The target was a PPC domain-containing protein from Tahibacter sp., possibly a single domain of it: YGYSAVSNLSITGSFSTTSGNALQNGVPRTGLSGATSSTQTFTLAVPAGATNLRFVTSGGTGDADMYVKFGSAPTTSSYDCRPYLSGNNETCTITTAQAGTYYVMIRGYSAYSGLSLTGSFTP

The starting binder was an antibody Fv: VH: QVQLVQSGAEVKKPGSSVKVSCKASGGTSSSKAISWVRQAPGQGLEWMGGIDPSDGTTNYAQKFQGRVTITADESTSTAYMELSSLRSEDTAVYYCARIVVEDYNSYFDVWGQGTTVTVSS VL: QSVLTQPPSVSEAPRQRVTISCSGSSSNMRKLLINWYQQLPGKAPKLLIYYNNKRPSGVSDRFSGSKSGTSASLAISGLQSEDEADYYCAAPGNLLFGLVFGGGTQLTVL

A model of the two together, with the target as the first chain:
């Protein structure tokens, strides 16, 4: 009878093929949305020797900014890469990839919807 | 007032390395992020890389990736930039600068005096 | 390939006004704040303007900055011989700790 705060549980909506916010190499995460100043954070596991590491946002409406950081979650002042293009088409290229976990934060510059995020590398 | 004081001029041979220091003085200010910028003779300003001494986070411009190493020693408030495999094209003045990073903004509020590095055989 | 384009030189007479332009080639210039640096001959650069139009303490109000869309301007009024310098615009780069500089503008006071 004591209800926990499961406010983010969706019965109908989530068809993500990944566990939580983990990205798969080269596989877009689609349908992302958020309010102005809201954040959501994704991860990508990067093996040793990986090259051509890139994170790309595309599509949708509104204006979302992307922040990328190795080893821990980004903040607006703590990141490795932050492209700040108008609109939703953003790219971070990491020329020397480190083995481990990269974190990608999506932050609304304005409300956005239908955004795709892809992290990719050559193994 | 915070000042950045750099090590003195260096003359180096091709293939060697140089390590330039940048000491923050003017009190016990908390560690601040430091960037390195170079300027070849008659040329503009070129960012090389930077470090946040508080957590050791570094970033390097793609052009210098693999040749530049930036480190910091919090106990002495000193940042270092080491450039390896020197070529004559690396002859330049090397500046350190304190960077302020904010949402949608970054700027250098304090600059070191510059360190001339000459690479000649 | 510079993201920021400046004229290589400008000149103007003493006590007159000059402007130095800085044009971006990317739409993200609209969101990024522009800063300006003065580099006197043989000296380190120093911060002249930040937040597009703010002056640090100690910078004369003869210097002013503005930005519209993907273009920014530095204006210098009441030109003096000691204003002869190279002037650089800059914007945040994609990588943390990085700035992208314009190519610089050499100001001559005739």
């Amino acid at each position: 009878y004591g209800y926990s705060a499961v406010s983010n549980l969706s019965i109908t909506g989530s068809f993500s093929t990944t566990s939580g916010n983990a990205l798969q190499n080269g596989v877009p995460r689609t349908g992302l949305s958020g309010a102005t100043s809201s954040t959501q954070t994704f991860t990508l596991a990067v093996p040793a020797g990986a090259t051509n590491l890139r994170f790309v946002t595309s599509g949708g409406t509104g204006d979302a900014d992307m922040y990328v950081k190795f080893g821990s979650a980004p903040t607006t002042s703590s990141y490795d890469c932050r492209p700040y293009l108008s609109g939703n088409n953003e790219t971070c290229t990491i020329t020397t990839a480190q083995a481990g976990t990269y974190y990608v934060m999506i932050r609304g510059y304005s409300a956005y919807s239908g955004l795709s995020l892809t992290g990719s590398f050559t193994p | 007032q915070v000042q950045l004081v750099q090590s003195g001029a260096e003359v180096k041979k091709p293939g060697s390395s140089v390590k330039v220091s940048c000491k923050a003085s003017g009190g016990t200010s908390s560690s601040k992020a430091i960037s390195w910028v170079r300027q070849a003779p008659g040329q503009g300003l070129e960012w090389m890389g930077g470090i946040d001494p508080s957590d050791g986070t570094t970033n390097y411009a793609q052009k210098f990736q693999g040749r530049v190493t930036i480190t910091a020693d919090e106990s002495t408030s000193t940042a270092y930039m080491e450039l390896s495999s020197l070529r004559s094209e690396d002859t330049a003045v090397y500046y350190c600068a304190r960077i302020v990073v904010e949402d949608y903004n970054s700027y250098f509020d304090v600059w070191g005096q510059g360190t001339t590095v000459t690479v000649s055989s | 390939q510079s993201v920021l384009t400046q004229p290589p030189s400008v000149s103007e007479a003493p006590r007159q006004r000059v402007t130095i332009s800085c044009s971006g080639s990317s739409s993200n210039m609209r969101k990024l704040l522009i800063n300006w640096y003065q580099q006197l001959p043989g000296k380190a650069p120093k911060l002249l303007i930040y937040y597009n139009n703010k002056r640090p303490s100690g910078v004369s109000d003869r210097f002013s900055g503005s930005k519209s869309g993907t273009s920014a301007s530095l204006a210098i009024s009441g030109l003096q011989s000691e204003d002869e310098a190279d002037y650089y615009c800059a914007a945040p780069g994609n990588l943390l700790f990085g700035l992208v500089f314009g190519g610089g503008t050499q100001l001559t006071v005739l």

Numbering is sequential along each chain; binder residues are marked VH or VL, and unmarked residues belong to the target. All structures and binding effects described here, however plausible, were predicted and not measured.

The site comprised a target loop running from Thr76 to Gly87, with nearby residues including Asp63, Asp65, Tyr67, Arg107 and Tyr109. In CDR-H3, VH Asp103 formed a salt bridge with Arg107, and VH Tyr104 lay against Asp65, Tyr84 and Tyr109. In CDR-L1, VL Lys31 paired with Asp63 and Asp65, while CDR-L3 made main-chain hydrogen bonds to Asp80 and Arg82. Each mutant was compared with its parent, the best design up to that point.

Combining VH Y104L with VL K31E and L95P greatly reduced predicted binding. The mutant could not be placed reliably on the target. Glutamate at VL 31 would have faced two aspartates with a like charge, leucine at VH 104 could not keep the hydrogen bond to Asp65, and proline may have strained CDR-L3. Any of these could have contributed.

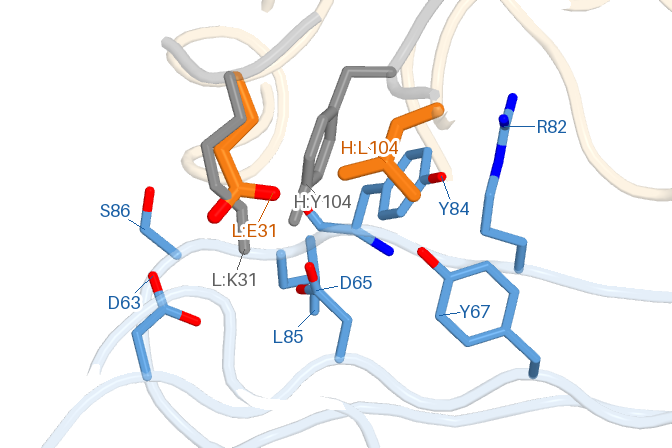
VL K31E and VH Y104L laid onto the parent's pose near Asp63, Asp65 and Tyr84, with old side chains gray, new ones orange and target residues blue. Throughout, dashed lines are the polar contacts of just the one model drawn; only those that persist from model to model count as bonds in the text.

With VH N59R and Y104D and VL S26W and N28W, predicted binding was essentially unchanged. VH Arg59 gained a salt bridge to Asp80, and VL Trp28 rested on Leu85, though VL Trp26 only grazed Ser86. VH Asp104 exchanged the tyrosine's ring contacts for a salt bridge to Arg82 and hydrogen bonds to Tyr67 and Thr76. Gains and losses may have cancelled, and the parent was kept.

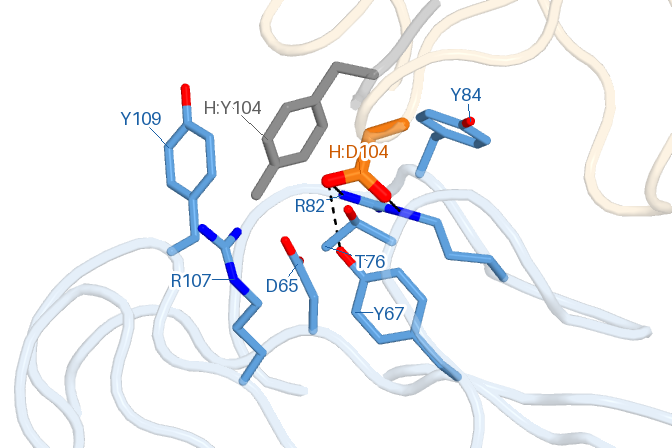
VH Y104D among Asp65, Tyr67, Thr76, Arg82 and Tyr84.

The mutant carrying VH T57S and E102D and VL N94G and L95I left the modelled interaction about as strong as before. VL Gly94 lost the packing against Pro83 but kept the main-chain hydrogen bond to Arg82, which required no side chain. VH Asp103 and VH Tyr104 gave up hydrogen bonds to Tyr84 and engaged Arg82 instead, perhaps an even trade. This mutant was not pursued.

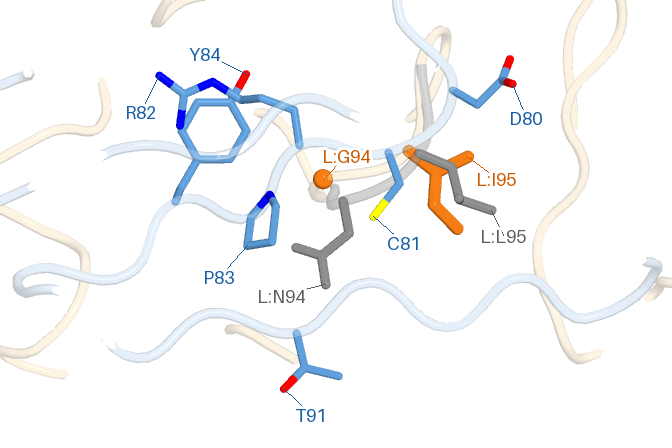
VL N94G and L95I beside Asp80, Cys81, Arg82 and Pro83.

VH E102D and Y104F, together with VL S27K and L96V, improved predicted binding. Lacking the hydroxyl, VH Phe104 lost the hydrogen bond to Asp65 and lay against Arg82 and Tyr109, both suitable partners for an aromatic ring. VL Lys27 added a main-chain hydrogen bond with Ser86, VL Val96 preserved the leucine's contacts with Tyr79 and Asp80, and VH Asp102 lost a backbone bond to Arg82. No substitution could be credited alone, and all four were carried forward.

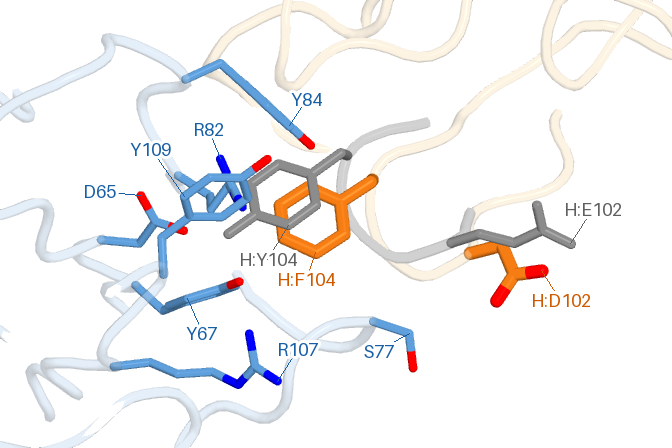
VH Y104F and E102D with Asp65, Ser77, Arg82 and Tyr109.

VL S26F weakened the modelled interaction. The serine had made no lasting contact, whereas the phenylalanine reached Leu85. However, VL Asn28 lost its own packing on Leu85, and VL Lys27 lost a hydrogen bond to Ser86. Despite new bonds to Tyr84, the ring may have displaced its neighbours more than it added to them.

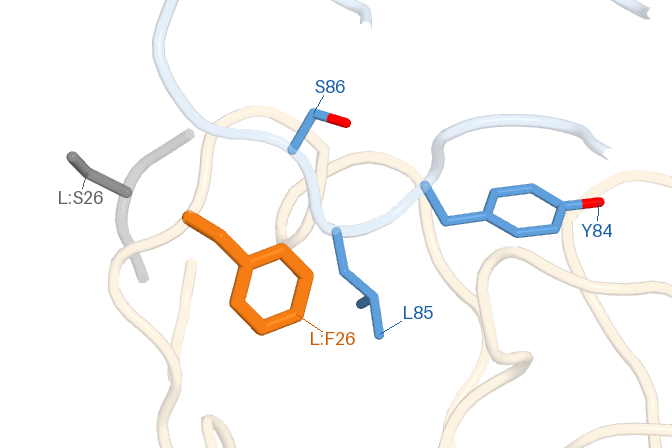
VL S26F near Tyr84, Leu85 and Ser86, with the parent laid onto the mutant's pose.

After the substitution VL P92L, predicted binding was reduced. Leucine lay against Tyr84 as proline had, but VH Val101 lost contact with Tyr79 and VH Phe104 with Arg82. The compact, rigid proline may have helped CDR-L3 sit alongside CDR-H3.

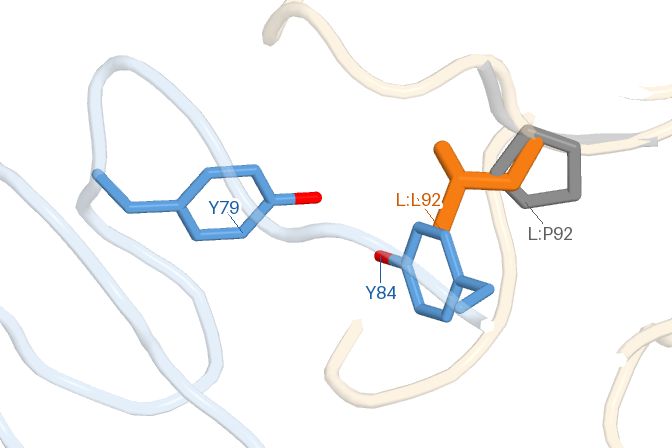
VL P92L with Tyr79 and Tyr84.

VH S106G made the modelled interaction much weaker. No dependable binding pose emerged, although the serine had only brushed Tyr79, so direct contacts did not explain the loss. Glycine may have left CDR-H3 too flexible to hold its shape.

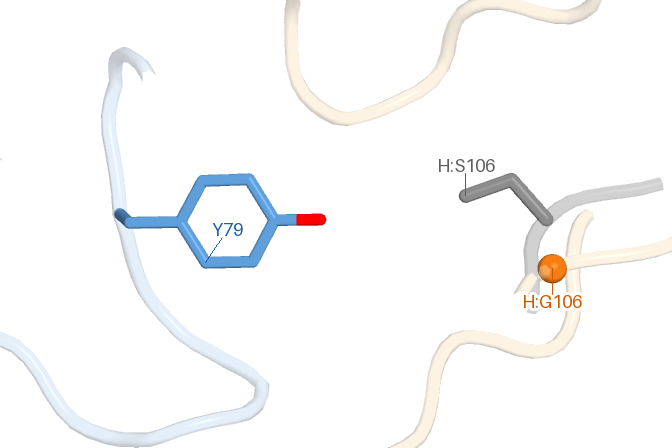
VH S106G beside Tyr79.

With VH N59F, predicted binding improved greatly. The asparagine in CDR-H2 had scarcely reached Asp80, whereas the phenylalanine packed against it. CDR-H3 contacts also shifted: VH Asp103 hydrogen-bonded to Thr76, and VH Phe104 left Arg82 and Tyr109 for Thr76. An aromatic ring is not an obvious partner for aspartate, so the benefit may have come from filling space and reseating the binder. This mutant became the parent.

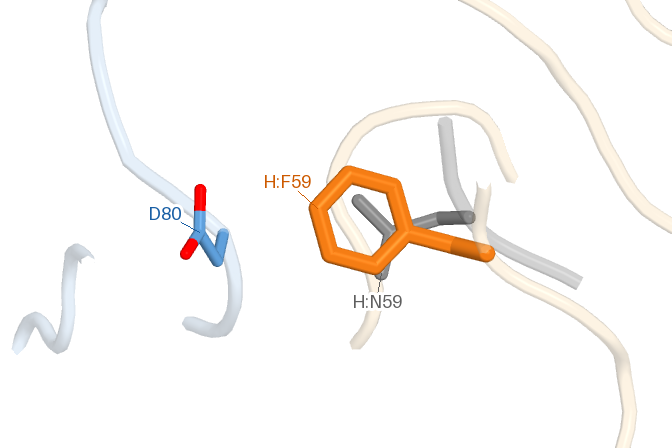
VH N59F beside Asp80.

Introducing VL R30G, P92I and V96I reduced predicted binding. VL Ile96 reproduced the valine's contacts and VL Ile92 reached Arg82, but VL Gly30 gave up glancing contacts with Ser86 and Tyr109. VL Lys27 also lost a main-chain bond to Ser86, and VH Val101 left Tyr79. The result resembled that of VL P92L, though the proline's share could not be isolated here.

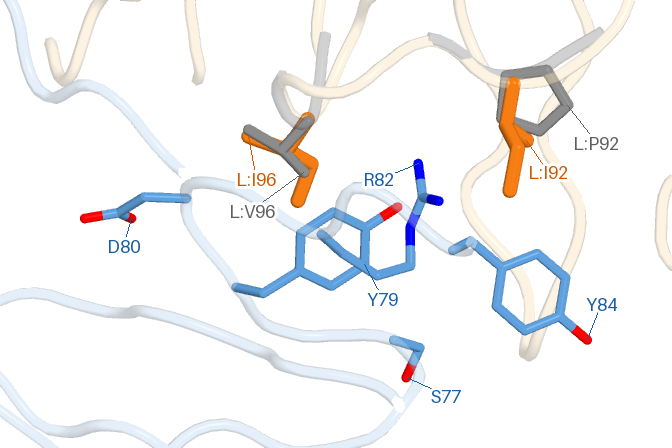
VL V96I and P92I with Tyr79, Asp80, Arg82 and Tyr84.

VL L95Y made no appreciable difference to predicted binding. Where leucine had skimmed Asp80 and Cys81, tyrosine packed against Cys81 and hydrogen-bonded to the Thr93 backbone. These added contacts brought no evident benefit, and the leucine was retained.

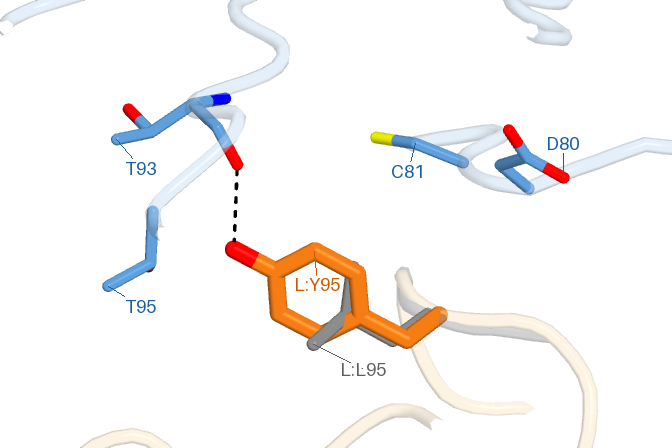
VL L95Y near Asp80, Cys81 and Thr93.

When the reversion VH F59N was combined with VL L32W and G93D, the modelled interaction grew stronger. VH Asn59 now hydrogen-bonded to the Asp80 backbone, which it had not done earlier. VL Trp32 offered Tyr84 a broader surface than leucine had, and VL Asp93 lay at the fringe of Arg82 without forming a salt bridge. VL Asn28 and VL Asn94 both gained hydrogen bonds to the Tyr84 backbone. Given the earlier gain from phenylalanine, the preference at VH 59 may have depended on context, or the VL substitutions may have outweighed its loss. All three passed into the new parent.

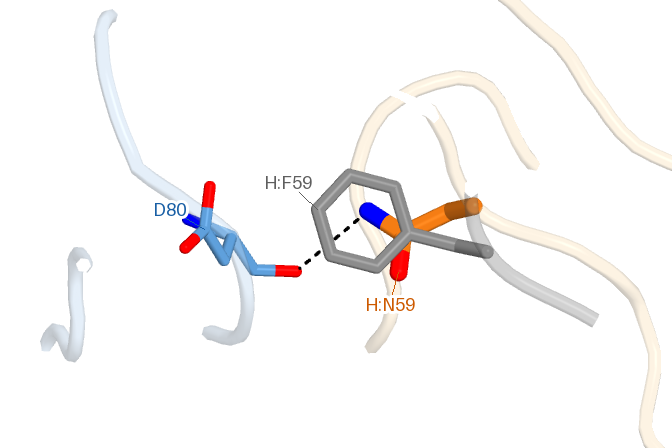
VH F59N beside Asp80.

VH S106I lowered predicted binding. Isoleucine, like serine, made only marginal contact with Tyr79, while VH Val101 lost its packing there. Since glycine had also been unfavourable, serine plausibly supported the loop's shape by being small without being too flexible.

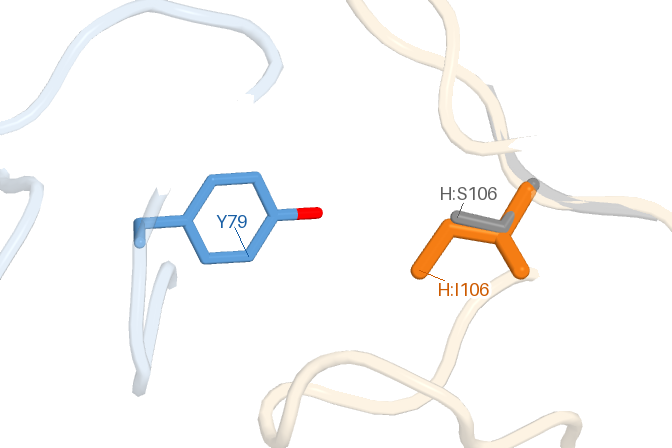
VH S106I beside Tyr79.

The reversion VL K27S left predicted binding practically unchanged. Serine made the same hydrogen bonds to Ser86 as lysine, all through its main chain, suggesting that the side chain mattered little in this background. The parent kept its lysine.

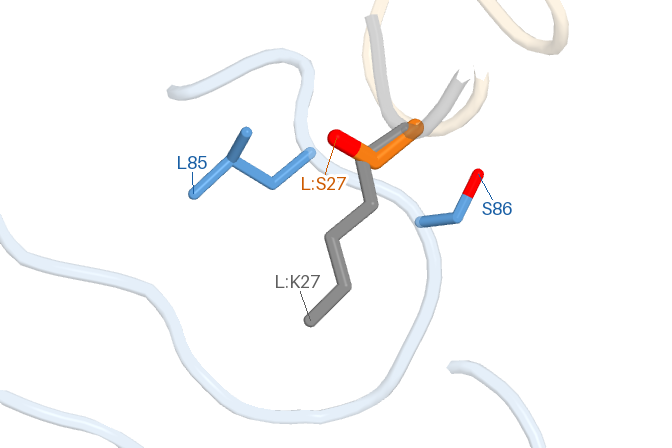
VL K27S with Leu85 and Ser86.

In the mutant with VH F104P and S106G and VL P92F, the modelled interaction became far weaker. Its position on the target could not be established. Proline at VH 104 removed the ring that had rested on Thr76 and Arg107, and the other substitutions altered positions already found to be sensitive. VH S106G alone had caused a large loss in an earlier parent and might have sufficed here.

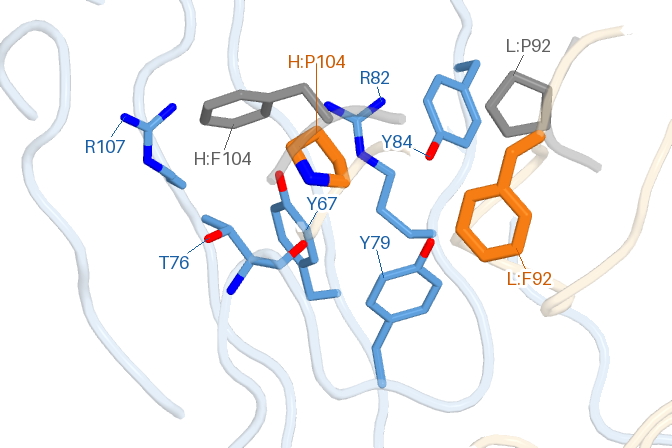
VH F104P and VL P92F laid onto the parent's pose near Thr76, Tyr84 and Arg107.

VH F104Y and N105S with VL D93Y sharply reduced predicted binding. VH Tyr104 lay against Arg82 and Tyr109 instead of Thr76 and Arg107, VH Ser105 lost a faint contact with Tyr84, and VL Tyr93 remained peripheral. Packing of VL Lys31 on Tyr84 and of VL Asn94 on Arg82 also disappeared. The fit around the target loop seemed to have loosened, but no single substitution could be held responsible.

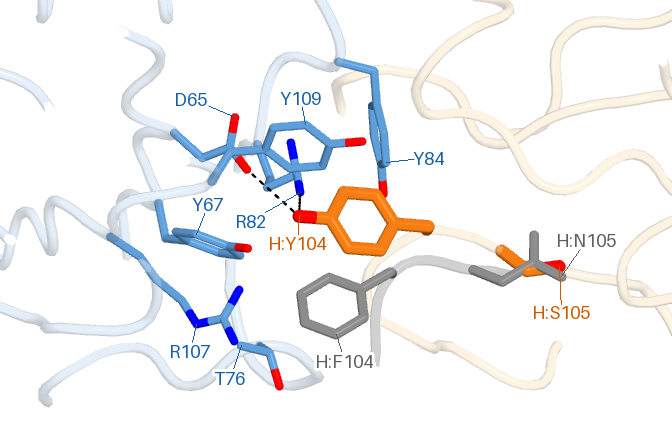
VH F104Y and N105S among Thr76, Arg82, Tyr84, Arg107 and Tyr109.

The best design overall therefore carried VH E102D and Y104F and VL S27K, L32W, G93D and L96V. Its interface was modelled with confidence, and its predicted binding was greatly improved over the start.

Its sequence was: VH: QVQLVQSGAEVKKPGSSVKVSCKASGGTSSSKAISWVRQAPGQGLEWMGGIDPSDGTTNYAQKFQGRVTITADESTSTAYMELSSLRSEDTAVYYCARIVVDDFNSYFDVWGQGTTVTVSS VL: QSVLTQPPSVSEAPRQRVTISCSGSSKNMRKWLINWYQQLPGKAPKLLIYYNNKRPSGVSDRFSGSKSGTSASLAISGLQSEDEADYYCAAPDNLVFGLVFGGGTQLTVL

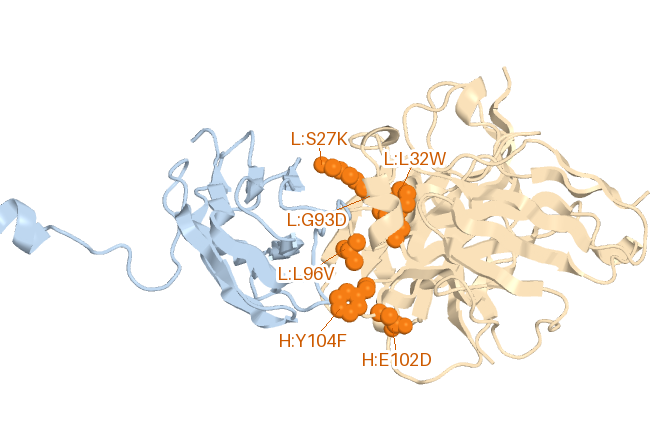
The final complex, with the target pale blue, the binder pale orange and side chains that differ from the start shown as orange spheres.

Overall, the predictions favoured a binder that followed the target's backbone from Asp80 to Ser86, with main-chain hydrogen bonds from VL 27, 94 and 96 and side-chain bonds from asparagines at VL 28, VL 94 and VH 59. Lysine or serine served at VL 27, and an aliphatic residue at VL 96 covered Tyr79 alongside VH Val101. The best models placed a positive charge, VL Lys31, against Asp63, Asp65 and Glu90, set VL Trp32 and VL Pro92 against Tyr84, and brought VH Asp103 to Thr76 and the aromatic VH Phe104 to Thr76 and Arg107. Support for VH Phe104, VL Trp32 and VL Asp93 came only from combined substitutions, whereas phenylalanine at VH 59 helped on its own in an earlier parent.

The predictions disfavoured replacing VH Ser106 with glycine or isoleucine, exchanging VL Pro92 for a larger hydrophobic residue, placing phenylalanine at VL 26 and, less certainly, reversing the charge at VL 31. Extra side-chain contacts did not reliably improve predicted binding, and keeping the small residues that appeared to shape the CDR loops mattered even where they scarcely met the target.